Q: The target is U6 snRNA-associated Sm-like protein LSm1 from Rhabditida: MELPDPYLAGAVSLLESLGKKVIVQLRDSRTLIGILSSIDQFGNLVLDETIERIHVDKCYGDIPRGVFLIRGENVVLTGEIDETKKVDLKEVDVTEILNMQQEKIEEKKAEIERRVKILADKGYNISEEKMRYSELLLEDIY

The starting nanobody is: QVQLVESGGGLVQAGGSLRLSCAASGSFFDYGLIGWYRQAPGKQRELVAAILTPTSESYADSVKGRFTLSRDNAKNTVYLQMNSLKPEDTAVYYCNVIDPWDYWGQGTQVTVSS

A: Every structure and effect on binding here is a computed prediction, presumably a reasonable guess, but not a measurement.

Q: Numbering each chain sequentially, how does Y59H stack up against the starting design?

A: Behind it in predicted binding. The binder's Tyr59, in CDR2, only grazes target Thr95, yet with histidine the nanobody cannot be placed reliably. So faint a contact doesn't explain the loss.

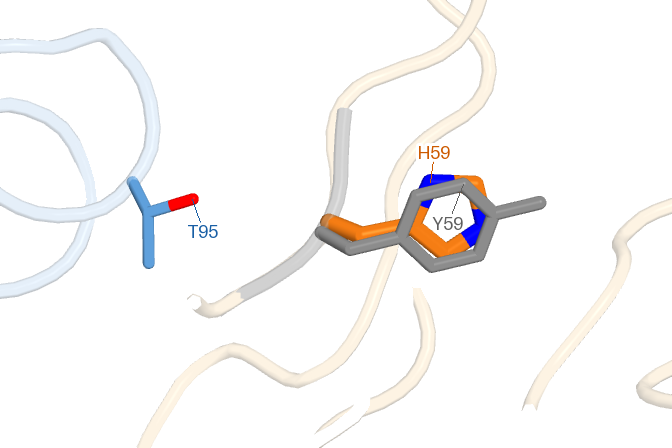
Y59H beside target Thr95, with the old side chain gray, the new one orange and the target blue. The close-ups each come from a single predicted structure, whose polar contacts are dashed; only those that persist from model to model count as bonds in the text.

Q: Is Y59E something I'd regret ordering?

A: Probably; predicted binding gets worse. Glutamate replaces the ring near target Thr95 with a negative charge, and the pose again becomes uncertain. Tyrosine may support the binder's own structure here.

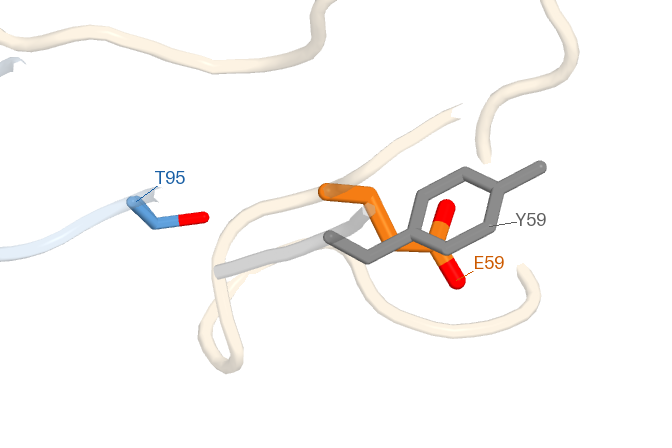
Y59E beside target Thr95.

Q: What verdict would you give Y59F+W101L?

A: Unfavorable; modelled binding goes down, with no dependable pose. The binder's Trp101, in CDR3, lies against target Ile105, Lys108, Lys109, Ile112 and Arg132. Leucine probably covers less of that helical surface, but Tyr59 also loses its hydroxyl, so either mutation could be responsible.

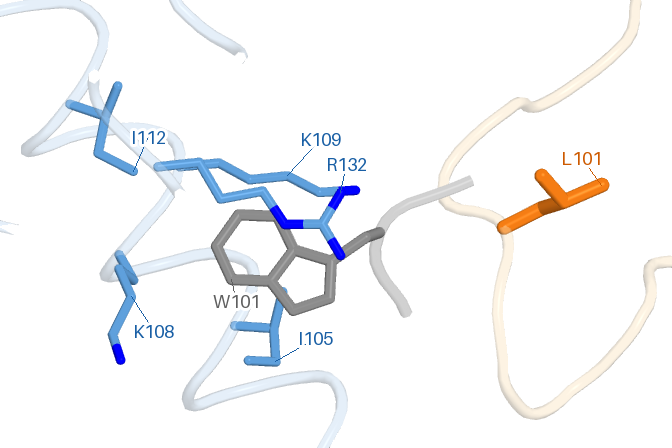
W101L overlaid on the earlier pose, with target Ile105, Lys108, Lys109, Ile112 and Arg132.

Q: What's the binding verdict on L33V+L52M?

A: Unfavorable: weaker predicted binding. The binder's Leu33, in CDR1, rests on target Ile63 and Arg65, while its Leu52, in CDR2, meets target Pro64 and Val94. Both replacements stay hydrophobic, yet the placement becomes unclear, suggesting that shape matters at one or both sites.

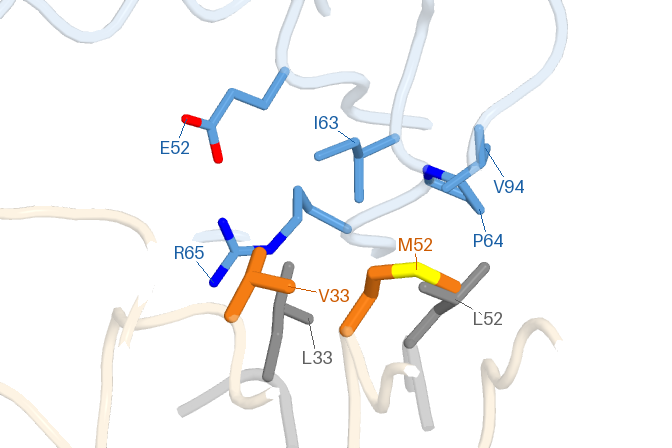
L33V+L52M with target Ile63, Pro64, Arg65 and Val94.

Q: How does W101G compare with the current lead?

A: It is predicted to fall behind, so the starting design stays. Glycine removes the whole ring from the target patch around Ile105 and Ile112, and no convincing pose remains. This single mutation suggests that tryptophan's broad surface helps hold the complex together.

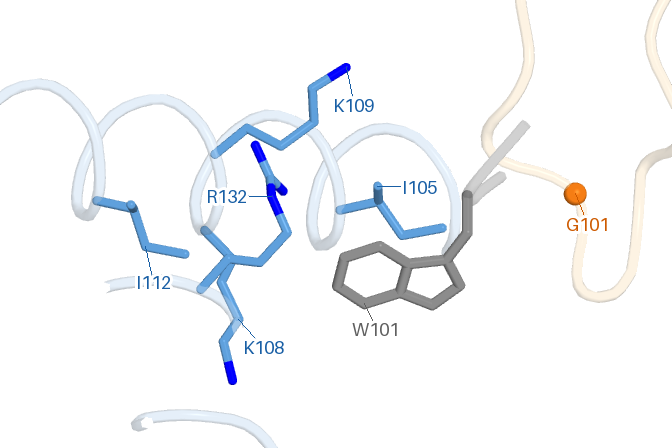
W101G with target Ile105, Lys108, Lys109, Ile112 and Arg132.

Q: Would I regret ordering L33I+T53K?

A: Probably; binding is expected to worsen, and the new contacts are unresolved. The binder's Leu33 and its CDR2 residue Thr53 both lean on target Arg65. Lysine could repel that arginine, or isoleucine's branching could spoil the fit.

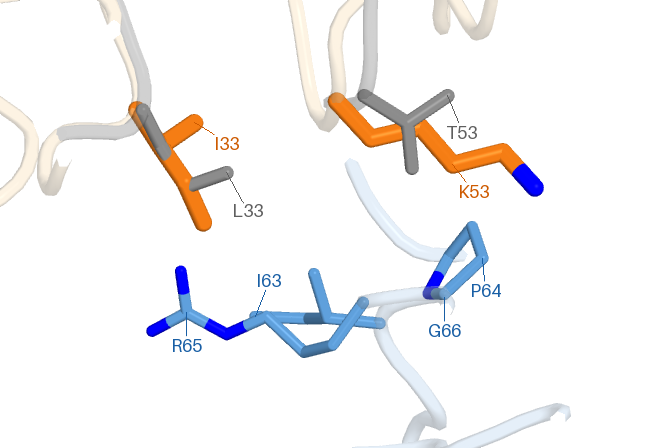
L33I+T53K with target Ile63, Pro64, Arg65 and Gly66.

Q: What verdict would you give S58H?

A: Very favorable; predicted binding rises sharply, making this the current lead. The binder's Ser58, in CDR2, touches target Val94 and hydrogen-bonds to Thr95. Histidine keeps both interactions and also bonds to the Thr95 backbone, plausibly because its polar ring reaches farther.

Elsewhere, the binder's Tyr31, in CDR1, now meets target Phe68 and uses its backbone to hydrogen-bond to target Arg30 and Arg65, while binder Leu52 leaves Val94. Some of the benefit may come from this wider resettling.

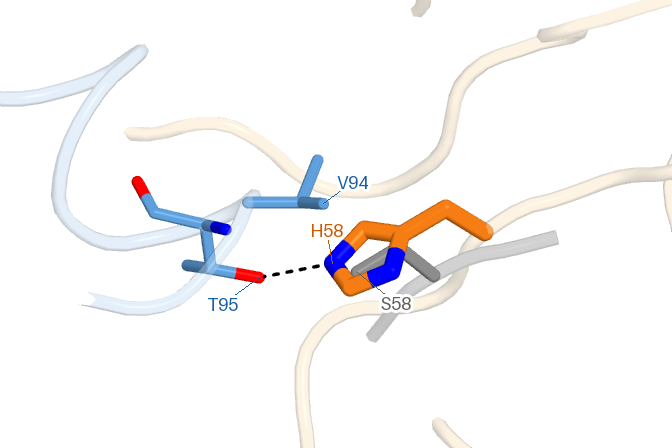
S58H with target Val94 and Thr95.

Q: What's the binding verdict on L33Q+P100L?

A: Unfavorable: much weaker predicted binding, without a trustworthy pose. Glutamine puts a polar group where the binder's Leu33 meets target Ile63 and Arg65. Leucine replaces the rigid Pro100 of CDR3, which sits on target Gln101 and Ile105. Either could unsettle the interface.

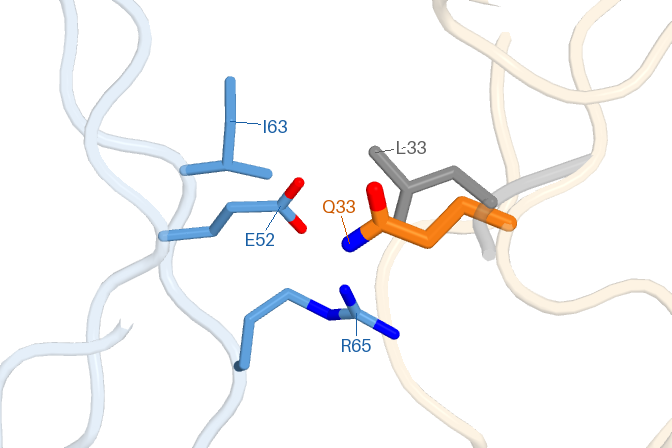
L33Q overlaid on the earlier pose, with target Glu52, Ile63 and Arg65.

Q: How does P100R+D102V stack up against the current lead?

A: Ahead of it in predicted binding, so both CDR3 mutations join S58H. Binder position 100 trades target Gln101 and Ile105 for Leu136. The binder's Asp102 only brushes target Lys109, whereas valine settles against Ile105 and Glu106.

A nonpolar side chain may suit that helix better, though neither mutation is tested alone. Among other shifts, binder Leu52 takes over target Ile63 from Leu33, and binder His58 loses its bond to the target backbone.

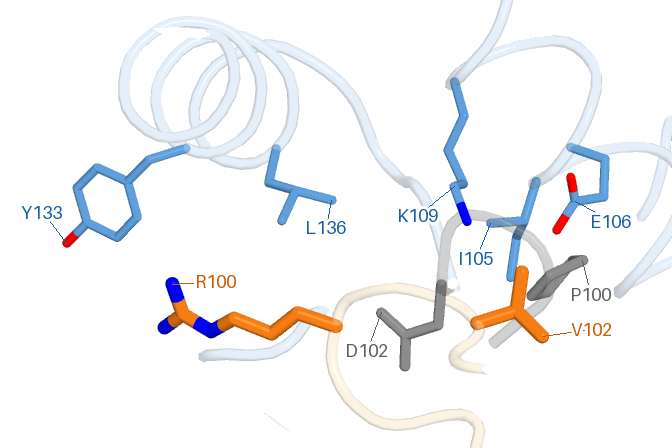
P100R+D102V with target Ile105, Glu106, Lys109 and Leu136, the old binder overlaid on the new pose.

Q: Is G32D something I'd regret ordering?

A: Not really; predicted binding is about unchanged, and it isn't carried forward. The binder's Gly32, in CDR1, skims target Arg30, and aspartate merely skims target Arg65, without forming a salt bridge. Neighboring Tyr31 rearranges its hydrogen bonds to no evident benefit.

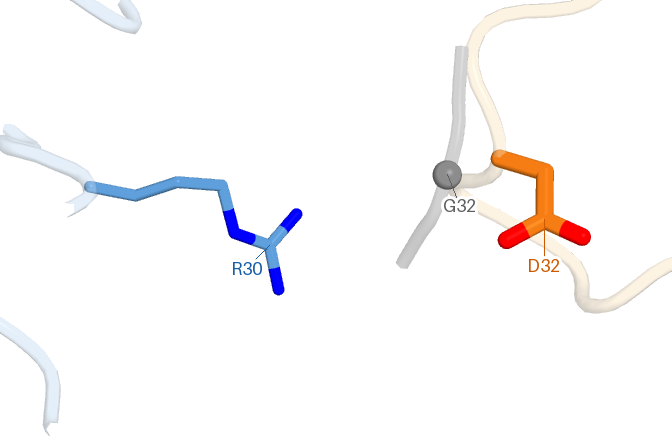
G32D beside target Arg30.

Q: What verdict would you give T53S+S56I?

A: Favorable; computed binding goes up, and both CDR2 mutations enter the current lead. Serine at binder position 53 keeps threonine's contact with target Arg65. Binder Ser56 has no consistent partner, but isoleucine reaches target Pro64 and Arg65. That added nonpolar packing is a plausible cause, although the serine's contribution can't be separated.

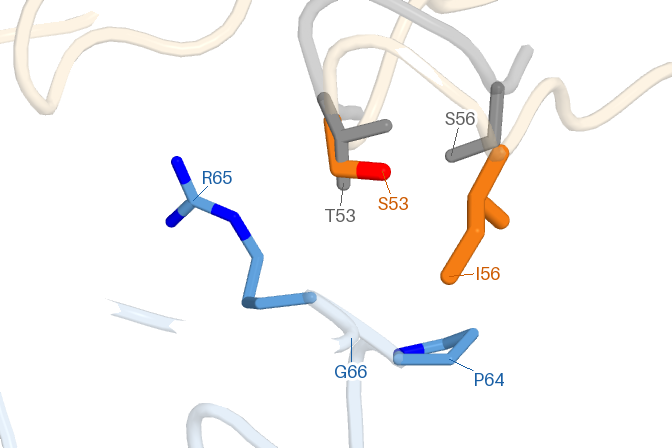
T53S+S56I with target Pro64, Arg65 and Gly66.

Q: What's the binding verdict on L52R+D99G?

A: Unfavorable: far weaker modelled binding, with no settled placement. The binder's Leu52 nestles against target Ile63 and Pro64, its backbone bonded to Arg65, so arginine brings positive charge to a nonpolar spot beside another arginine. Meanwhile, glycine removes the salt bridge between Asp99 in CDR3 and target Arg30. Both could hurt.

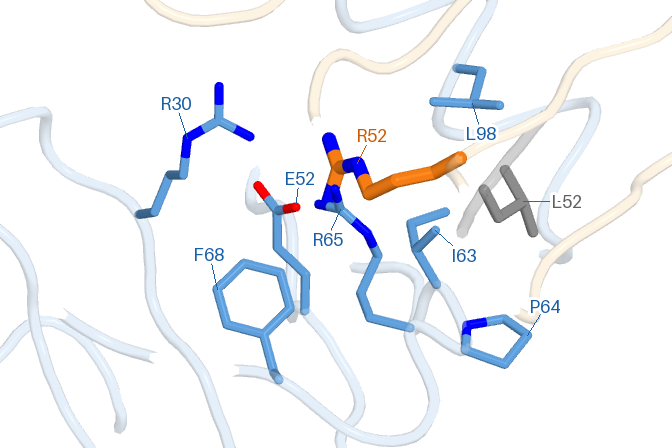
L52R overlaid on the earlier pose, with target Arg30, Ile63, Pro64 and Arg65.

Q: How does L52D stack up against the current lead?

A: Far behind it in the prediction, and the pose is unreliable. Aspartate is shorter than leucine and charged, so it probably gives up the packing on target Ile63 and Pro64 while being costly to bury.

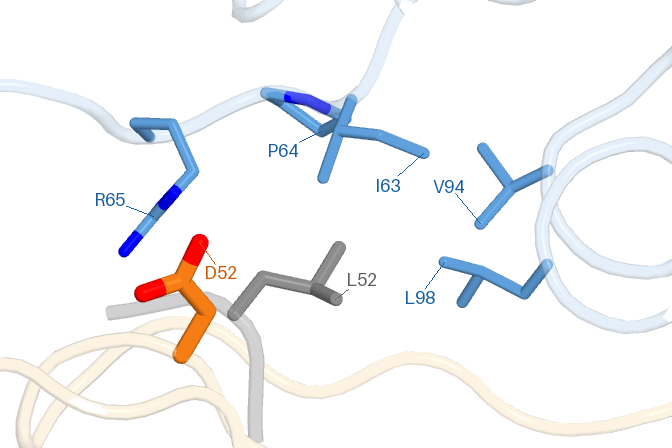
L52D overlaid on the earlier pose, with target Ile63, Pro64, Arg65, Val94 and Leu98.

Q: Would I regret ordering L52M+I98L?

A: Probably; predicted binding gets worse. Methionine keeps target Ile63 and the backbone bond to Arg65 but loses Pro64. In CDR3, the binder's Ile98 has only glancing contacts, while its replacement presses on the target's Leu98. Binder Val102 also slips off target Ile105, though its backbone gains a bond to Lys109. The lost packing may outweigh the gains.

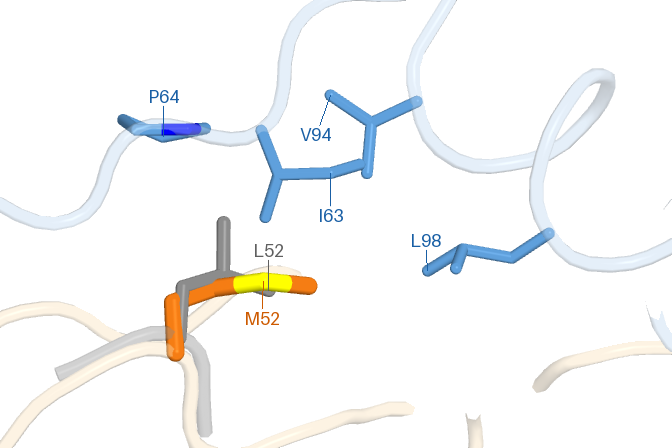
L52M with target Ile63, Pro64, Val94 and Leu98.

Q: What verdict would you give L52F+Y59A?

A: Unfavorable; expected binding goes down. Phenylalanine retains leucine's contacts and adds target Val94 and Leu98, while alanine gives up the light touch on target Thr95. The binder's framework Leu47 loses both its packing on target Leu98 and its backbone bond to Asn99. The larger ring may displace it, or losing Tyr59 may be the problem, as the earlier single mutations suggest.

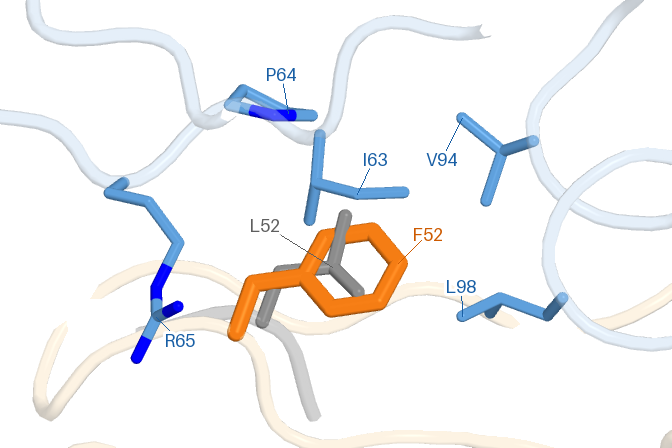
L52F with target Ile63, Pro64, Arg65, Val94 and Leu98.

Q: What's the binding verdict on Y31D+L52I?

A: Unfavorable: weaker predicted binding. Isoleucine preserves the contacts of binder Leu52. The binder's Tyr31, however, lies against target Phe68 and hydrogen-bonds with Arg30, Arg65 and Arg71, and aspartate holds none of these. Binder Leu33 also loses target Arg65. That points toward the missing tyrosine, without isolating it.

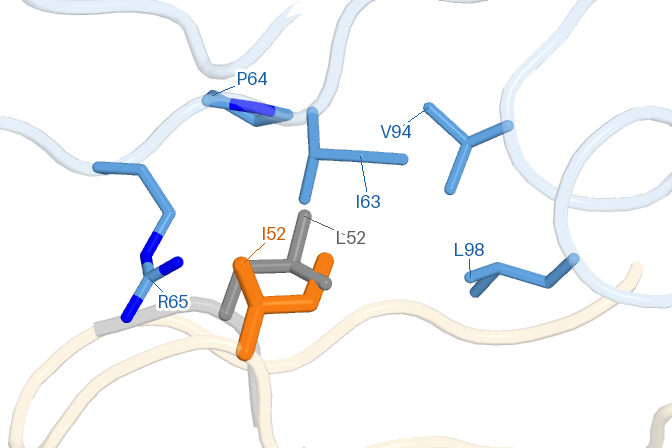
L52I with target Ile63, Pro64, Arg65, Val94 and Leu98.

Q: Which design comes out best overall?

A: T53S+S56I+S58H+P100R+D102V, which is predicted to bind far better than the start, with moderate confidence in its interface. Its sequence is: QVQLVESGGGLVQAGGSLRLSCAASGSFFDYGLIGWYRQAPGKQRELVAAILSPTIEHYADSVKGRFTLSRDNAKNTVYLQMNSLKPEDTAVYYCNVIDRWVYWGQGTQVTVSS

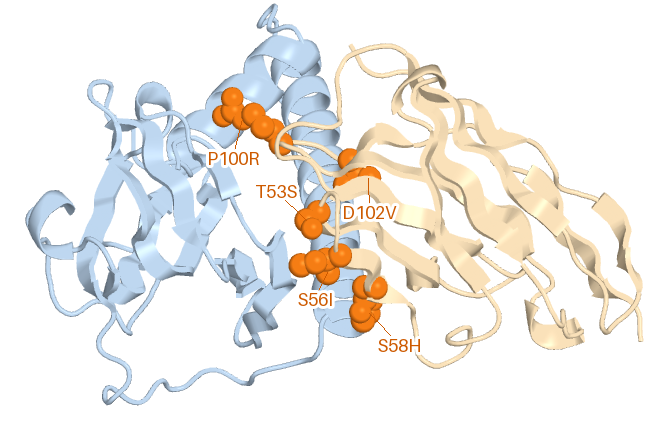
The final complex, with the target pale blue, the binder pale orange and the mutated side chains as orange spheres.

Q: What does this target want from a binder?

A: Along the target strand from Ile63 to Phe68, the predictions favor well-fitted nonpolar and aromatic side chains: the binder's Tyr31, Leu33, Leu52 and Ile56, with a small serine at 53. At target Val94 and Thr95, they favor histidine at binder position 58, which both packs and hydrogen-bonds and gives the clearest single gain.

Against the target's helices, they favor the binder's large Trp101 and nonpolar Leu47, with Arg100 and Val102 as a pair. The binder's acidic Asp99 complements target Arg30.

They argue most clearly against burying charge at binder position 52, stripping the ring from Trp101, or replacing Tyr59, however little it touches. Even conservative swaps at 33 and 52 deserve caution, since every combination containing one is predicted to bind worse.